Client: The target is a TusA-related sulfurtransferase from Anaerobranca: MKEHFFNCGTETSLDLKRLRKQLKEMEVNDRIVIRLEGADAQQSEGIVEELERQGFDFQPHGGHEREYYYTAIKTR

The starting binder is a nanobody: QVQLQESGGGLVQPGGSLRLSCAASGFTRRLAAYGWFRQAPGKEREFVAASDRGGDSTNYADSVKGRFTISTDNAKNTVYLQMNSLNSGDTAVYYCAAGLLLFGNLDRPSLIAYWGQGTQVTVSS

Modelled complex:
């Protein structure tokens, strides 16, 4: 089991391409924390779609000091 | 996609009560939070209430606190807004909202991924 970290900055399309590649190379039971800078609906939807497409279980986190992130584990 | 459909709006007298419902359909497992917003003619859309999907954390605008109650039914993918002690200042189109991140702030509509069509609430004698 490896733990991975990813930061989505302000370049949503580029960040999602990078995320897609990293998720594809992860092994089953690997974990990732995906932090969102300047969180918004477009960014969060893009992240969630990639997690769903690539077989991750995930949980949203946020609200405390406006930190927003997902934790996810690859299940398939 | 996720679709949100509001119901329960209508005409009510001052001091009356109304219950709004919002049913979510489609890819609903991605949803993390629900909210209600409202918009009166000529005004900006304003936050009314929000709840995480589990109902453990709720938030209200000061203008509705103590009168309105947000609640959820996860088995039905439905969020409700119980509105009591209505007055003319509550007249507006009410919008259901859903997000993919937890709502942590009352004035963050940029966190809203999906909006309903709106339902009219009119308070008049």
């Amino acid at each position: 089991m490896k733990e991975h970290f990813f930061n989505c900055g302000t370049e949503t399309s580029l960040d999602l391409k990078r995320l897609r590649k990293q998720l594809k190379e992860m092994e089953v039971n690997d974990r990732i924390v995906i932090r969102l800078e300047g969180a918004d609906a477009q960014q969060s939807e893009g992240i969630v779609e990639e997690l769903e497409r690539q077989g991750f279980d995930f949980q949203p986190h946020g609200g405390h000091e406006r930190e927003y992130y997902y934790t996810a584990i690859k299940t398939r | 996609q996720v679709q949100l459909q509001e119901s329960g709006g209508g005409l009510v007298q001052p001091g009356g009560s109304l219950r709004l419902s919002c049913a979510a359909s489609g890819f609903t497992r991605r949803l993390a939070a629900y909210g209600w917003f409202r918009q009166a003619p000529g005004k900006e859309r304003e936050f009314v209430a929000a709840s995480d999907r589990g109902g453990d954390s709720t938030n209200y605008a000061d203008s509705v606190k103590g009168r309105f109650t947000i609640s959820t039914d996860n088995a039905k993918n439905t969020v409700y807004l119980q509105m009591n002690s209505l007055n003319s200042g509550d007249t507006a189109v009410y919008y259901c909202a859903a997000g993919l991140l937890l709502f942590g702030n009352l004035d963050r509509p940029s966190l809203i991924a999906y909006w309903g069509q709106g339902t009219q609430v009119t308070v008049s004698s």

How does it sit?

Consultant: Numbering sequentially along each chain, CDR3 residues Leu100 and Leu101 cover a patch including target Ser44, Val48, Tyr68 and Tyr70. Binder Leu111 lies against target Ala39, Asp40 and Tyr68, while CDR1 Arg30 forms salt bridges with target Glu45 and Glu52. These structures and every effect on binding are computational predictions, not measurements.

Client: What happens with L111W and I112D in CDR3?

Consultant: The variant underperforms the start in silico. Leu111 had that seat beside target Tyr68, and Ile112 grazed target Ala41. The variant cannot be placed reliably, so either the added bulk or the charge could be responsible.

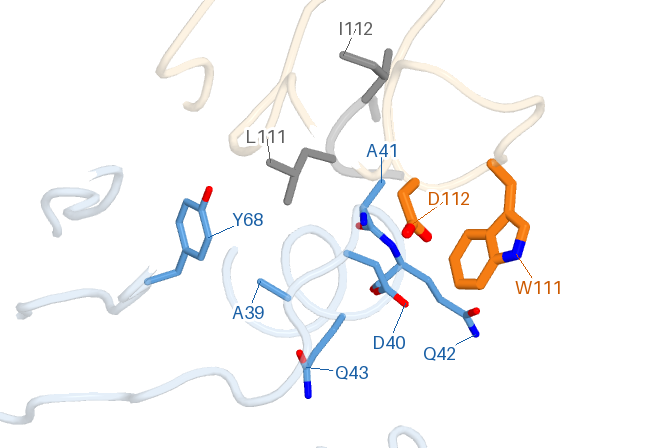
L111W and I112D on the earlier pose near target Ala39, Ala41 and Tyr68, with old side chains gray, new ones orange and target residues blue. Each close-up shows one of several predicted models, with close polar atoms joined by dashes; the text counts only contacts that most of the models share.

Client: And L101D with N105E?

Consultant: It underperforms badly in silico. Leu101 rested on target Ser44, Tyr68 and Tyr70, whereas Asn105 had no stable contact. No dependable pose emerges. Burying a carboxylate against aromatic rings is plausibly costly, though neither replacement is isolated.

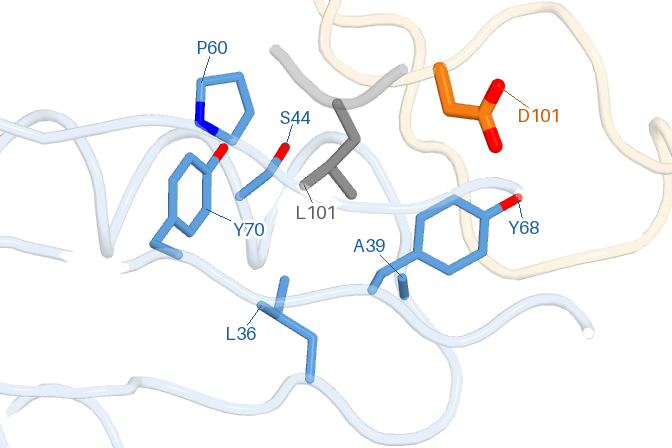
L101D on the earlier pose, near target Ser44, Tyr68 and Tyr70.

Client: What about L102P?

Consultant: This outperforms the start in silico and is carried forward. Leu102 touched only target His61; proline fits along Pro60, His61 and Gly62. Its compact ring probably suits this strand end and may stiffen CDR3.

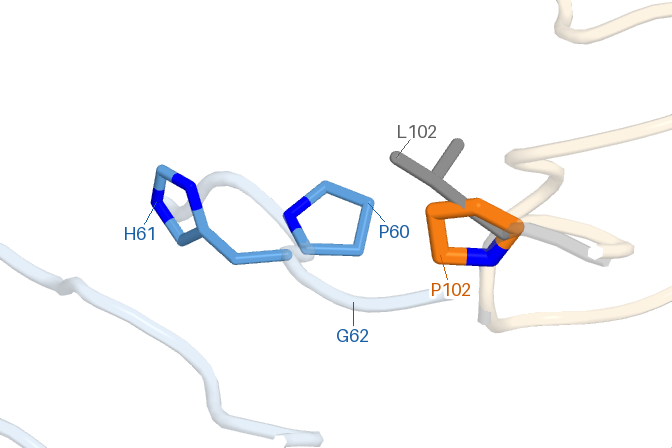
L102P beside target Pro60, His61 and Gly62.

Client: How do R108L and L111K fare?

Consultant: They roughly tie the best design so far in silico and are not kept. Leu108 loses arginine's light touch on target Arg66 and Tyr68. Lys111 gives up leucine's contact with target Tyr68 but stays on Ala39, hydrogen-bonding to its backbone. Binder Leu101 also reaches that alanine, so gains may offset losses.

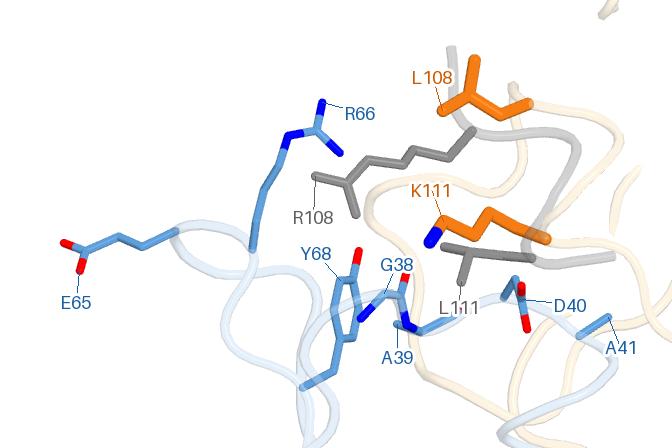
R108L and L111K near target Ala39, Arg66 and Tyr68.

Client: And S110R with A113V?

Consultant: In silico, the pair outperforms the best design so far, and both stay. Arg110 retains serine's backbone hydrogen bond with target Ala41 and adds one to the Ala39 backbone, despite approaching positively charged target Arg66. Ala113 only brushed target Ala41; valine presses against Ala41 and Glu45. The fuller fit may outweigh the contacts that binder Arg30 and Tyr114 lose with that glutamate.

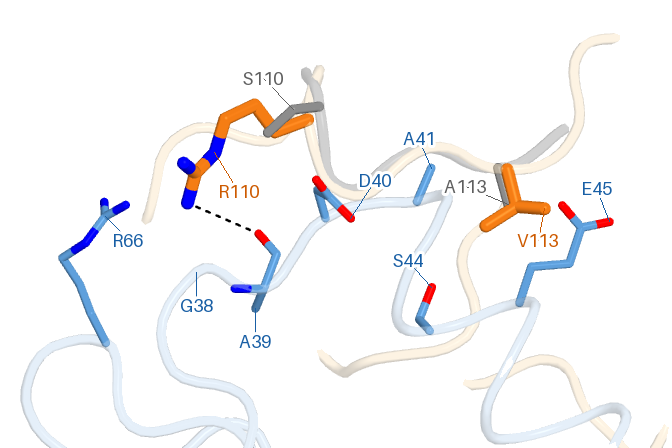
S110R and A113V near target Ala39, Ala41, Glu45 and Arg66.

Client: What do F27R and D107L do?

Consultant: This variant outperforms in silico and becomes the best design so far. Phe27 in CDR1 had no stable partner, while arginine forms a salt bridge with target Glu52, and binder Arg30 gains one with target Glu49. Position 107 makes no lasting contact either way. Matching the acidic helix is a likely explanation, but D107L could contribute.

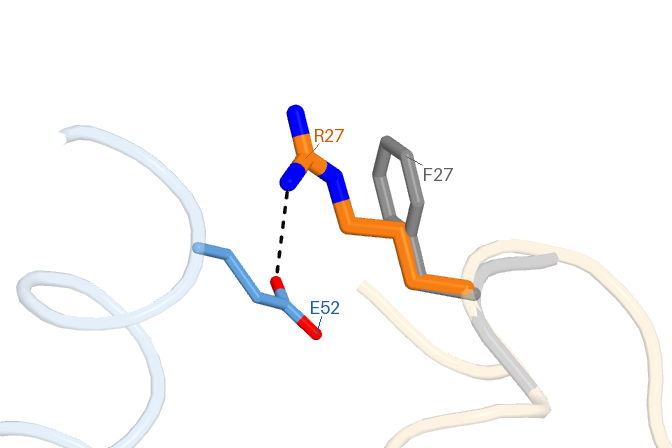
F27R beside target Glu52.

Client: How about G99I with I112V?

Consultant: It underperforms by a wide margin in silico. Gly99 had no persistent target contact and Ile112 just grazed target Ala41. With no trustworthy pose afterward, contacts cannot explain the drop.

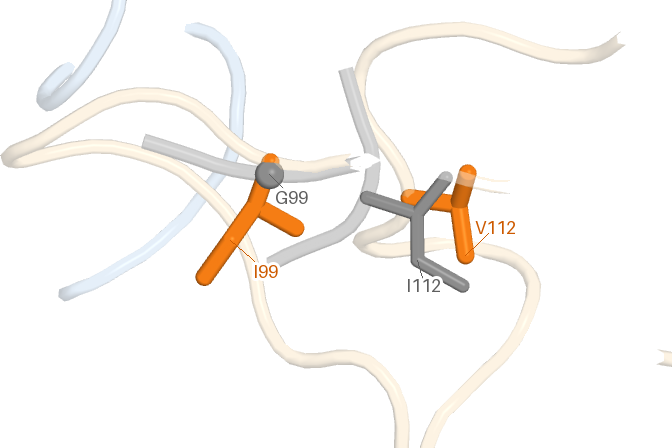
G99I and I112V laid onto the earlier pose.

Client: And G99I alone?

Consultant: That also underperforms severely in silico, again without a reliable pose, so G99I suffices for a large loss. Although Gly99 does not hold the target, CDR3 may need its small size or backbone freedom.

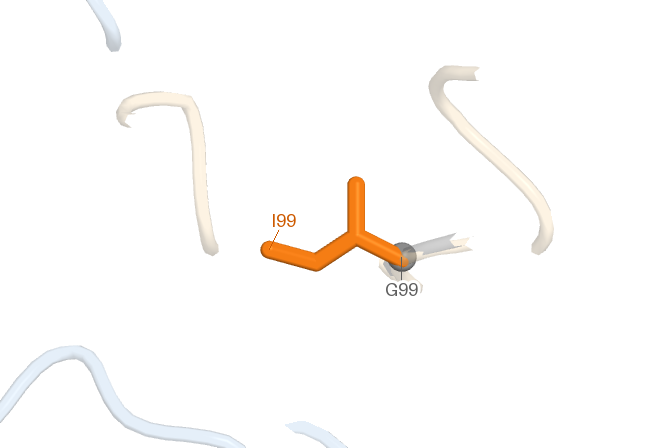
G99I laid onto the earlier pose.

Client: What comes of G104L and N105Q?

Consultant: They underperform the best design so far in silico. Gly104 skimmed target Gly63, and leucine only skims the same loop. Asn105 had by now a backbone hydrogen bond with target Gly63; glutamine merely brushes His64. Binder Leu111 also leaves target Tyr68, suggesting a shifted CDR3.

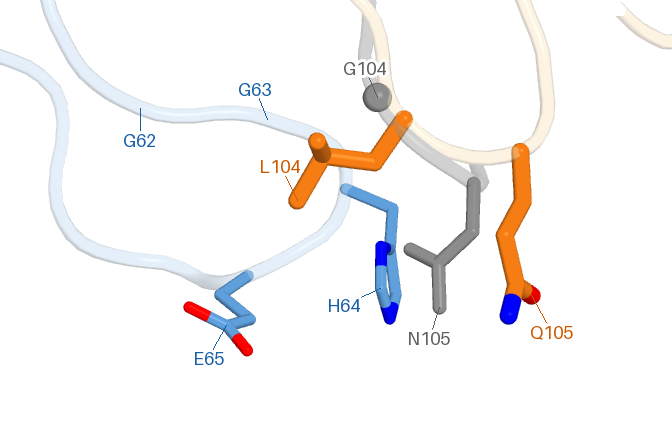
G104L and N105Q beside target Gly62, Gly63 and His64.

Client: And R29S with L31I in CDR1?

Consultant: The result is essentially unchanged in silico, and neither is adopted. These positions make no consistent target contact before or after, which may explain the tolerance.

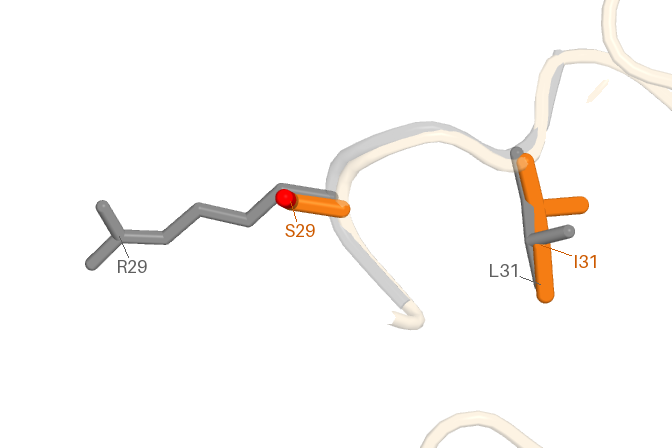
R29S and L31I on the binder.

Client: What about D56G with N105G?

Consultant: It comes out about level in silico and is set aside. Position 56 in CDR2 has no regular partner either way. Gly105 loses the backbone bond with target Gly63, but binder Pro102 gains contacts with target Tyr68, and binder Leu111 with target Asp40, perhaps compensating.

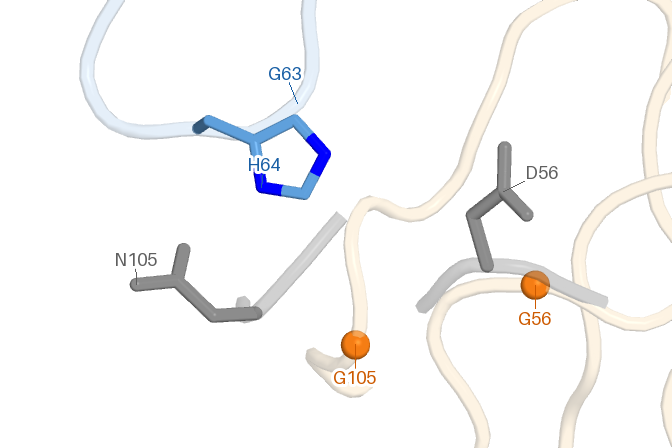
D56G and N105G, with target Gly63 and His64.

Client: How does A33S do?

Consultant: In silico it underperforms sharply. Neither alanine nor serine at this CDR1 position steadily touches the target, so contacts offer no explanation. The hydroxyl might disturb packing beneath the binder's loops.

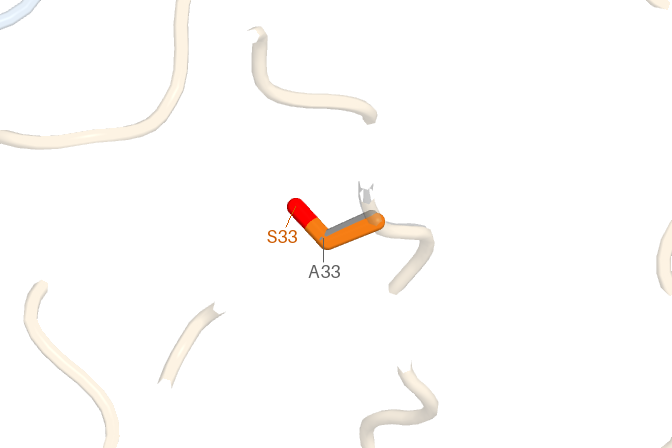
A33S on the binder.

Client: And R110L with V113H?

Consultant: The pair greatly underperforms the best design so far in silico. Leu110 keeps the backbone bond with target Ala41 but loses arginine's contact with Asp40 and its hydrogen bond, now to the Gly38 backbone. His113 retains valine's contacts and adds a hydrogen bond to target Glu45, while binder Leu111 leaves target Tyr68. Lost polar contacts or crowding by histidine could be responsible.

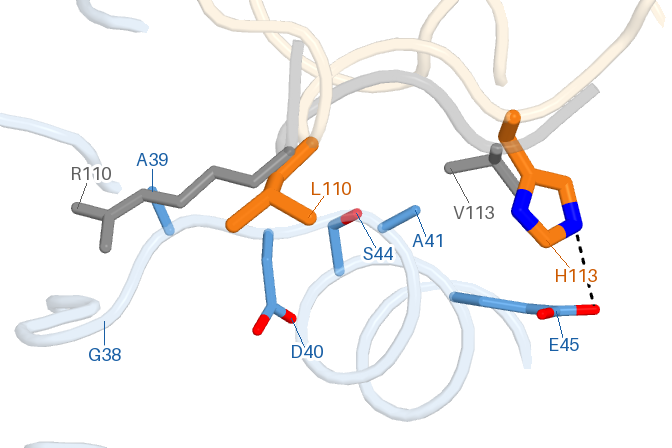
R110L and V113H near target Gly38, Asp40, Ala41 and Glu45.

Client: What does D56G do alone?

Consultant: It makes no real difference in silico, so Asp56 stays. Neither residue engages the target steadily.

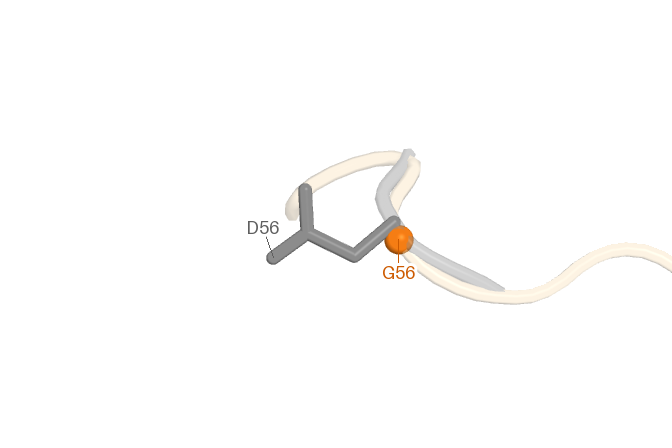
D56G on the binder.

Client: And R108P?

Consultant: This performs about equally in silico and is not retained. Arg108 lay against target Arg66 and hydrogen-bonded to Tyr68. Proline loses both, while binder Leu111 gains target Asp40. Relief of charge repulsion may balance the loss.

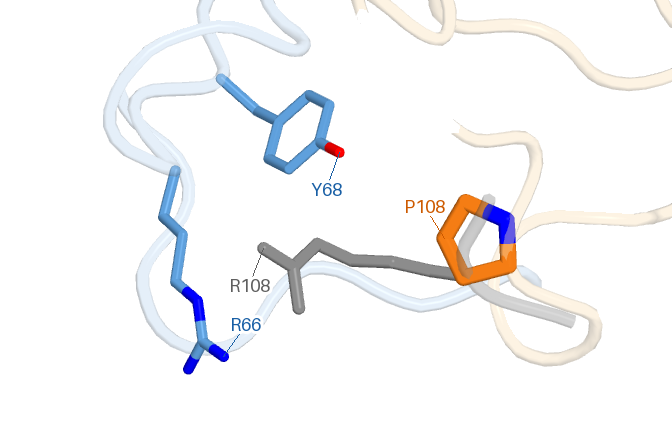
R108P near target Arg66 and Tyr68.

Client: What happens with R30Y and P102E?

Consultant: Together they underperform in silico. Tyr30 keeps contact with target Val48 and Glu52 and adds Phe58, but trades salt bridges with Glu49 and Glu52 for a hydrogen bond to Glu52. Glu102 loses target Pro60 while bonding to the Gly62 backbone. New contacts from binder Leu106 and Leu111 apparently cannot make up for the lost charge pairing or proline fit.

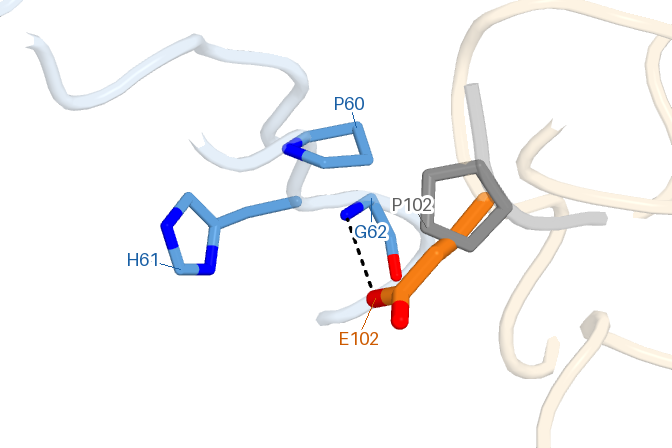
P102E beside target Pro60, His61 and Gly62.

Client: How about V113T?

Consultant: It underperforms the best design so far in silico. Threonine keeps valine's contact with target Glu45 but loses Ala41, and binder Leu111 leaves target Ala39 and Tyr68, although binder Pro102 gains a hydrogen bond to that tyrosine. Since the two side chains have similar shapes, the site probably prefers a nonpolar one.

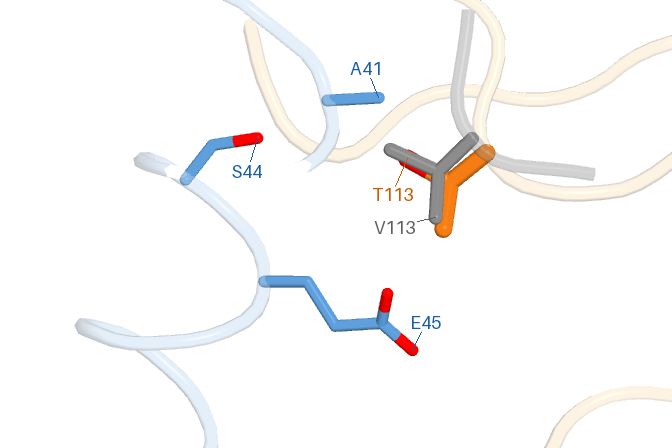
V113T near target Ala41, Ser44 and Glu45.

Client: Which design is best overall?

Consultant: The one carrying F27R, L102P, D107L, S110R and A113V, which far outperforms the start in silico and has a confidently predicted interface: QVQLQESGGGLVQPGGSLRLSCAASGRTRRLAAYGWFRQAPGKEREFVAASDRGGDSTNYADSVKGRFTISTDNAKNTVYLQMNSLNSGDTAVYYCAAGLLPFGNLLRPRLIVYWGQGTQVTVSS

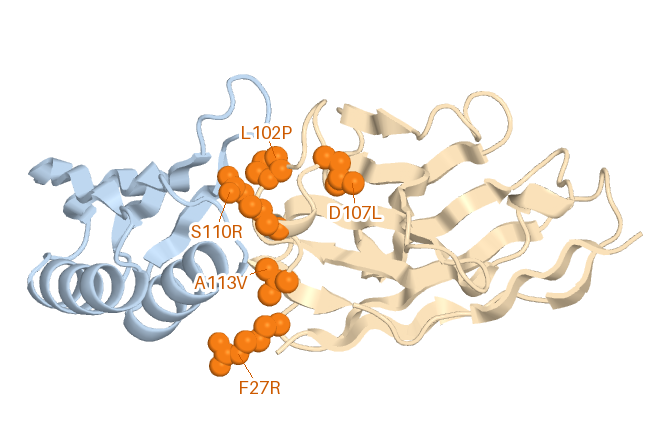
The final complex, with the target pale blue, the binder pale orange and side chains differing from the start as orange spheres.

Client: What does this target want from a binder?

Consultant: The predictions favor a nonpolar CDR3 core: Leu100, Leu101 and Leu111 against the target's helix, Ala39 and tyrosines, Pro102 along target Pro60 to Gly62, and compact Val113 on target Ala41. Around it they favor arginines, at binder positions 27 and 30 facing target Glu49 and Glu52, and at 110 reaching the target's loop backbone, though that evidence comes from paired replacements.

They disfavor bulk at binder Gly99 and hydroxyls at 33 or 113. Less certainly, they disfavor acidic residues at 101, 102 or 112 and larger ones at 104 or 111. Binder positions 29, 31, 56 and 108 tolerate the replacements tried, without predicted gain.